User: The target is an NlpC/P60 domain-containing protein from unclassified Hyphomicrobiales, possibly just one domain of it, and the binder is a nanobody.

Target sequence: MWGGRSAFGLDCSGLVQTALAACGIAAPRDSDQQESALGTALPLDARLRRGDLLFWAGHVGIVEDEATLLHANAFAMEVAREPLPRALARIAEKTPLRSIKRLGI

Starting nanobody: QVKLEESGGGLVQAGRSLRLSCAASEHISGILLLGWFRQAPGKERESVAVIVINVGIASYADSVKGRFTISRDNAKKTLYLQMNSLKPEDTAVYYCAANEASSRGWTSWGQGTQVTVSS

Computed backbone of the complex, before any changes:
């Protein structure tokens, strides 16, 4: 269920869409469409940079800076800034990283 | 199939320092994360420190923040854990581990090295 409100009603792909809109980039609604449509795929061991998109099955996050993943938890309906190593390790326990996308700006 | 070997454990007095090493037997290409874990007697294994290989940024368990530092030497394919201001509660077997980016979980583990901190 997409809440649409600016504060804390965003799902993971809605957060990406909003963040990219602030940078002047249009993005699809769904994370699968974002994964197929946005940016250039990088090797999974690529050096991450601010703005890179990380995709998992049914989930997407933004590298906010070298130390921080910005993502939304649809269950809790809130934006989370999580230390990048902690987030990657926690998510890896459930599902492997599927792709990394770098926007060409 | 990276092979990991820890070294540097031992008996130390509280307040002292110890540095653990973890040597990788081959290239770490495809590895997203390296980490140090520990398991004290009768307790579950817990994460101590994790580093994202290609960024070099680390995260730490709250119990070790400010005392432990994870680092690595890319040329030598070696992961380190510098442990300062050691406490008796740091006594554990310490393991290094690797996560391959395309795999679920921590896919490679060392055999472990014992650290014992006496008061």

Where is the site?

Expert: It spans a helical stretch of the target from Leu84 to Lys94 and the loop residues Leu44 to Leu48, Glu66, Ala67 and Thr95 to Leu97. Numbering is sequential along each chain, not an antibody scheme. All structures and binding changes here come from computation, not measurement. Each design is compared with the reference, the best one so far.

User: What does Arg104His do in the nanobody's CDR3?

Expert: Computed binding goes down. Arg104 hydrogen-bonds to the backbone of target Glu93 and lies against Glu93 and Lys94. With histidine, the complex cannot be placed reliably, perhaps because the shorter side chain lacks that reach.

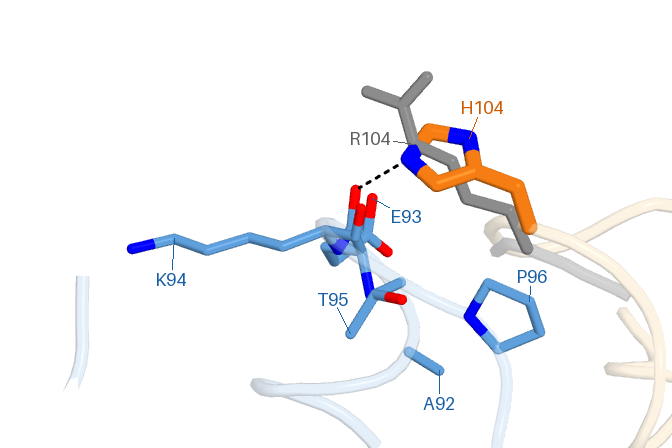
Arg104His near target Glu93 and Lys94, with the old side chain gray, the new one orange and target residues blue. These views use one predicted model apiece and draw its polar contacts as dashes; the discussion ignores those that don't recur across predictions.

User: And Gly105Phe, next door?

Expert: This is a poorer predicted binder. Gly105 makes a backbone-to-backbone hydrogen bond with target Ala92, while the variant has no dependable pose. So close an approach may leave no room for a ring.

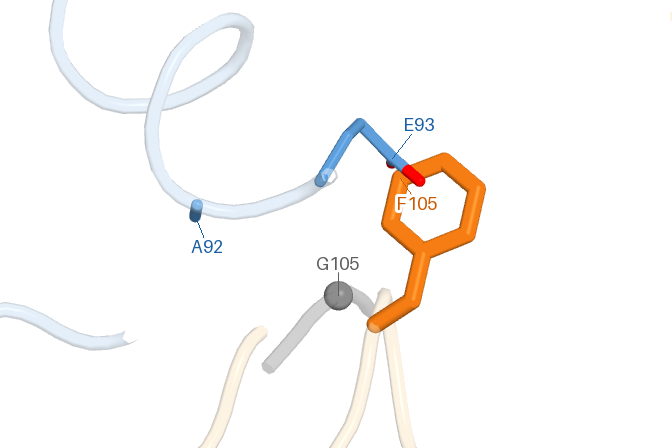
Gly105Phe laid onto the reference pose, beside target Ala92 and Glu93.

User: How about Ala101Val?

Expert: Computed binding is essentially unchanged. Both side chains rest against target Leu44, and the extra methyl groups find no new partner.

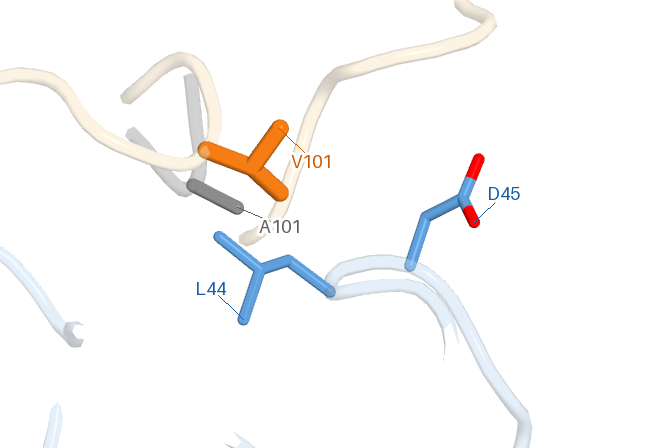
Ala101Val beside target Leu44 and Asp45.

User: What about Leu32Met in CDR1?

Expert: Predicted binding stays about level. Methionine meets target Leu88 and Leu97 just as leucine does, so this hydrophobic patch seems to accept either.

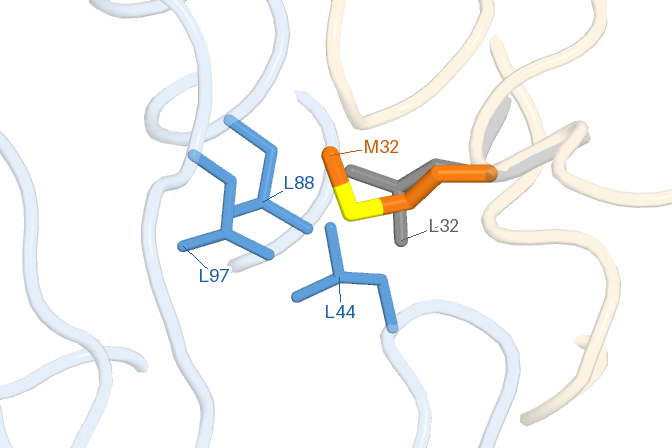
Leu32Met with target Leu44, Leu88 and Leu97.

User: What happens with Ile57Asp in CDR2?

Expert: There is little change in computed binding. Isoleucine touches target Glu66, Ala67 and Pro85, whereas aspartate keeps only Ala67. Elsewhere, binder Ser59 gains contact with target Arg86, and binder Asn54 loses target Ala46. The contacts don't explain why these losses cost so little.

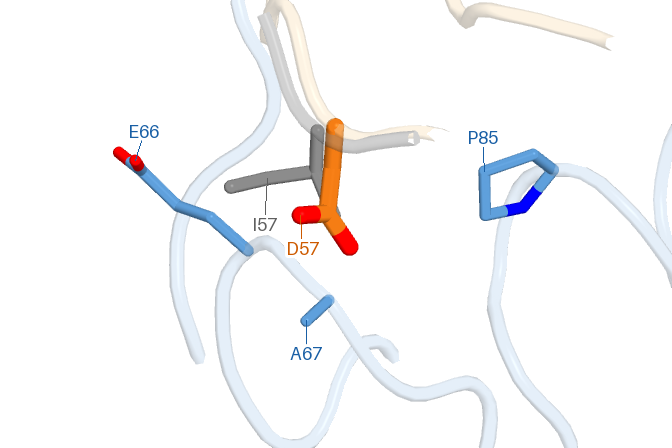
Ile57Asp with target Glu66, Ala67 and Pro85.

User: And Gly30Ala?

Expert: It is about as good a predicted binder as the reference. Glycine only grazes target Asp45, while alanine sits against Leu44 and Asp45, evidently too small an addition to matter.

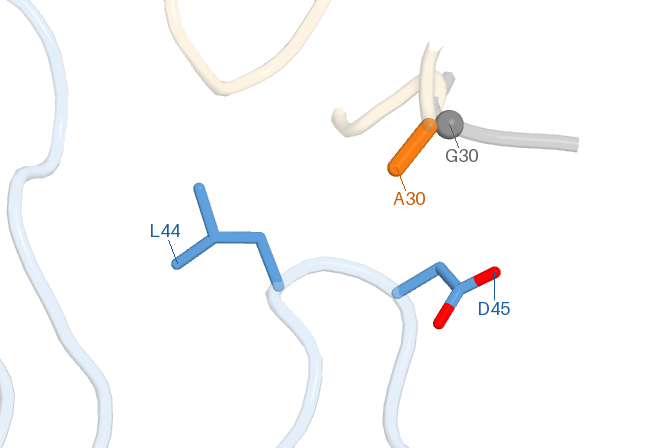
Gly30Ala next to target Leu44 and Asp45.

User: What does Asn54Phe do?

Expert: It lowers computed binding. Asn54 hydrogen-bonds to the backbone of target Asp45 and touches Asp45 and Ala46. Phenylalanine leaves the pose uncertain. Its side chain cannot make that bond and may be too bulky for this loop.

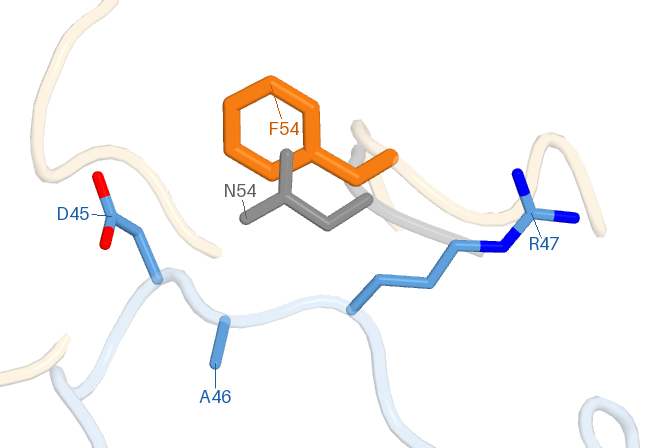
Asn54Phe by target Asp45, Ala46 and Arg47.

User: Back in CDR3, how does Ser102Asp fare?

Expert: The design is a poorer predicted binder. Serine just brushes target Leu44 and Pro96, and with aspartate no reliable arrangement emerges. A charge may be unwelcome beside those nonpolar residues, though such light contacts say little.

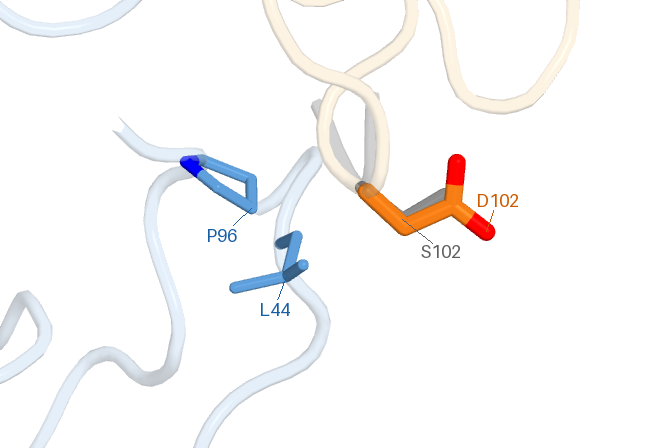
Ser102Asp near target Leu44 and Pro96.

User: And Asn99Arg?

Expert: Computed binding falls. Asparagine has only a glancing contact with target Ala92, and the arginine variant cannot be positioned with confidence. A long, charged side chain may not fit, but the contacts don't establish that.

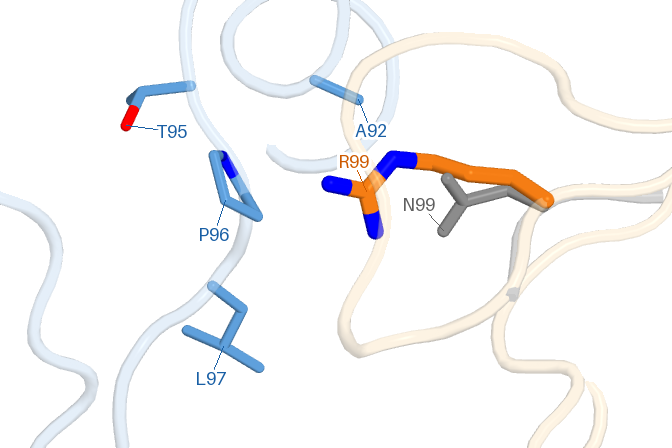
Asn99Arg with target Ala92, Thr95, Pro96 and Leu97.

User: What about Leu33Ile?

Expert: That gives a poorer predicted binder. Leu33 nestles against Leu88 and Ala89 on the target helix, while isoleucine yields no trustworthy pose. The two are equal in size and similarly hydrophobic, so leucine's shape probably matters.

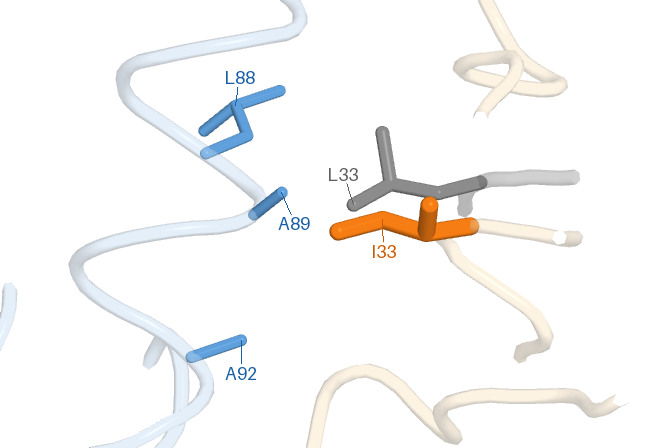
Leu33Ile facing target Leu88, Ala89 and Ala92.

User: How does Ile57Thr compare?

Expert: Computed binding goes up sharply, and this design becomes the reference. Threonine keeps isoleucine's contacts with target Glu66, Ala67 and Pro85 and adds a hydrogen bond to the Glu66 backbone. Its branched shape likely preserves the fit while its hydroxyl supplies the bond, a combination aspartate does not offer.

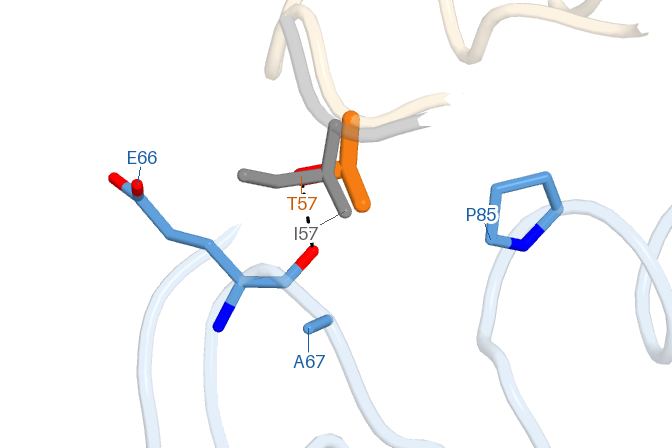
Ile57Thr with target Glu66, Ala67 and Pro85.

User: With Thr57 in place, what does Ile53Lys do?

Expert: It makes a better predicted binder and is carried forward. Isoleucine has no consistent contact with the target, but lysine forms a salt bridge with target Asp45. That pairing plausibly outweighs binder Asn54 no longer resting against Asp45.

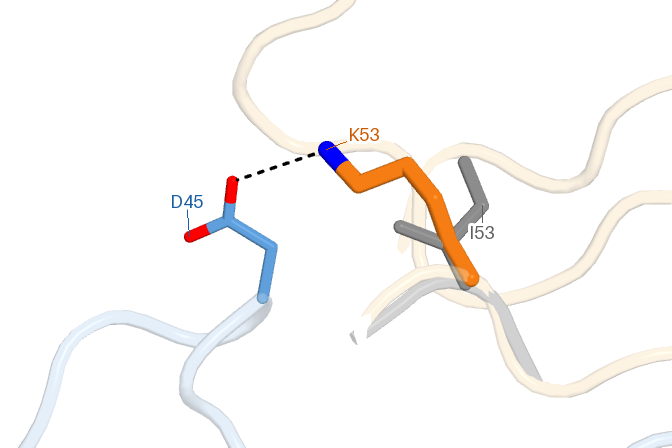
Ile53Lys beside target Asp45.

User: And Ser59Pro on that reference?

Expert: Computed binding drops. Proline keeps serine's contact with target Pro85 and adds Arg86. Binder Leu32 and Lys53 also gain contact with target Asp45, and binder Asn54 bonds to the target Leu44 backbone. However, binder Leu32 and Leu33 both lose target Leu88, and Leu33 loses Ala89 too. Giving up that hydrophobic hold on the helix probably costs more than the additions return.

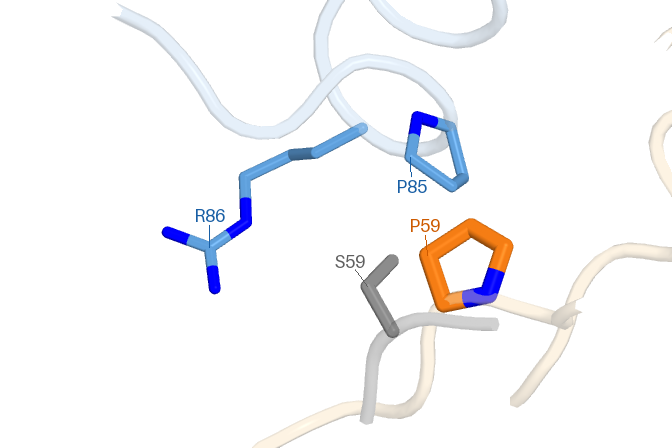
Ser59Pro near target Pro85 and Arg86.

User: What comes of Asn54Ser?

Expert: Computed binding goes up, making this the new reference. Asparagine here bonds to the backbone of target Asp45 and touches Arg47. Serine still touches Arg47, bonds to the Ala46 backbone, and uses its own backbone to bond to Arg47. A small polar residue seems to suit this loop, consistent with phenylalanine's result.

Nearby, binder Leu32 gains contact with target Leu97 and binder Val55 with target Arg47. The predicted gain comes despite binder Val50 losing target Pro85 and framework Arg72 approaching the like charge of Arg47.

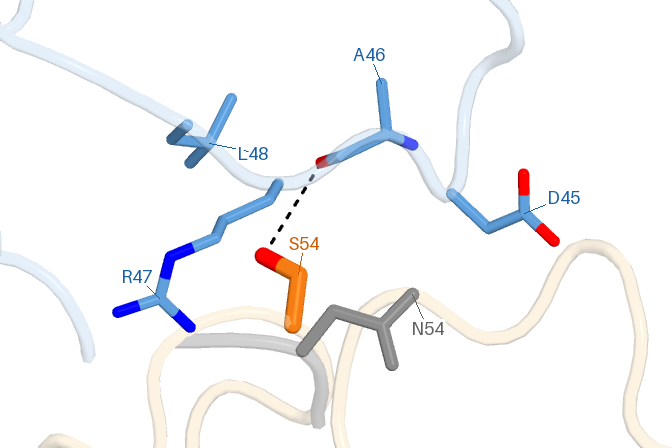
Asn54Ser along target Asp45, Ala46, Arg47 and Leu48.

User: What about Val55Arg?

Expert: It is a much poorer predicted binder. Arginine keeps valine's contacts with target Arg47, Leu48 and Glu66, adding a salt bridge to Glu66 and a hydrogen bond to the Leu48 backbone. But it puts a positive charge beside Arg47, while binder Val52 loses target Leu88 and binder Thr57 no longer lies against Glu66. Binder Val50 regains target Pro85 and binder Arg72 is no longer close to Arg47, yet the new repulsion and disturbed packing appear to dominate.

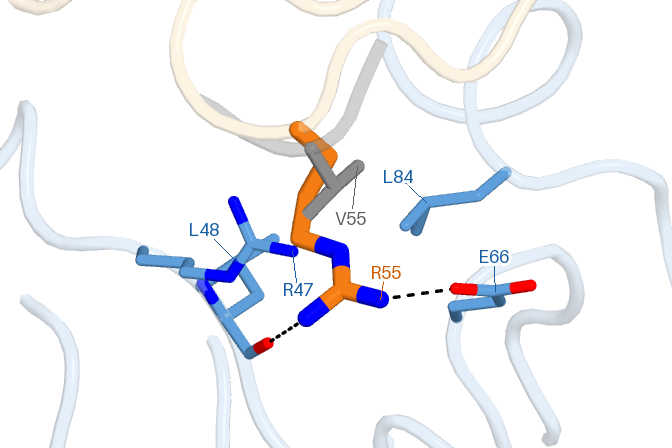
Val55Arg among target Arg47, Leu48, Glu66 and Leu84.

User: And Leu33Gly?

Expert: Computed binding goes down steeply. Glycine removes the side chain that meets target Leu88 and Ala89, and the pose becomes unreliable. Together with the isoleucine result, this suggests that both leucine's bulk and its shape count.

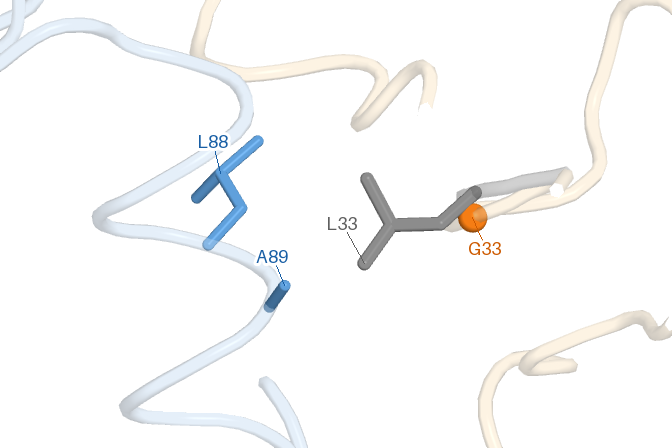
Leu33Gly laid onto the reference pose, by target Leu88 and Ala89.

User: Which design is best overall?

Expert: Ile57Thr + Ile53Lys + Asn54Ser, a far better predicted binder than the start, with a confidently modelled interface. The Lys53 salt bridge is not among its steady contacts, so that residue's final role is uncertain.

Final nanobody: QVKLEESGGGLVQAGRSLRLSCAASEHISGILLLGWFRQAPGKERESVAVIVKSVGTASYADSVKGRFTISRDNAKKTLYLQMNSLKPEDTAVYYCAANEASSRGWTSWGQGTQVTVSS

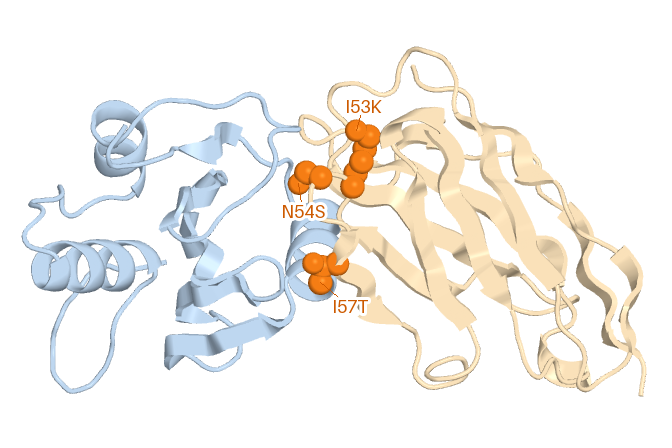
The whole final complex, with the target pale blue, the binder pale orange and the side chains that differ from the start as orange spheres.

User: So what does this target want from a binder?

Expert: The predictions favor a hydrophobic hold around target Leu88, supplied by binder Leu33, Val52 and leucine or methionine at 32. Around it they favor small polar side chains that bond to the target's backbone: binder Thr57 to Glu66 and binder Ser54 to Ala46. Lysine at binder position 53 helps when introduced near target Asp45, and a compact, uncharged Val55 suits the space by target Arg47, Leu48 and Glu66.

In CDR3, they favor keeping Arg104 and Gly105, which, with the untested Trp106, hydrogen-bond to target Ala92 and Glu93. Slightly larger side chains at binder positions 30 and 101 make little difference.

They disfavor aromatic bulk at binder positions 54 and 105, histidine at 104, arginine at 55 or 99, aspartate at 102, proline at 59, and reshaping or removing Leu33. New contacts, even a salt bridge, do not improve predicted binding in the designs that also lose contact with target Leu88.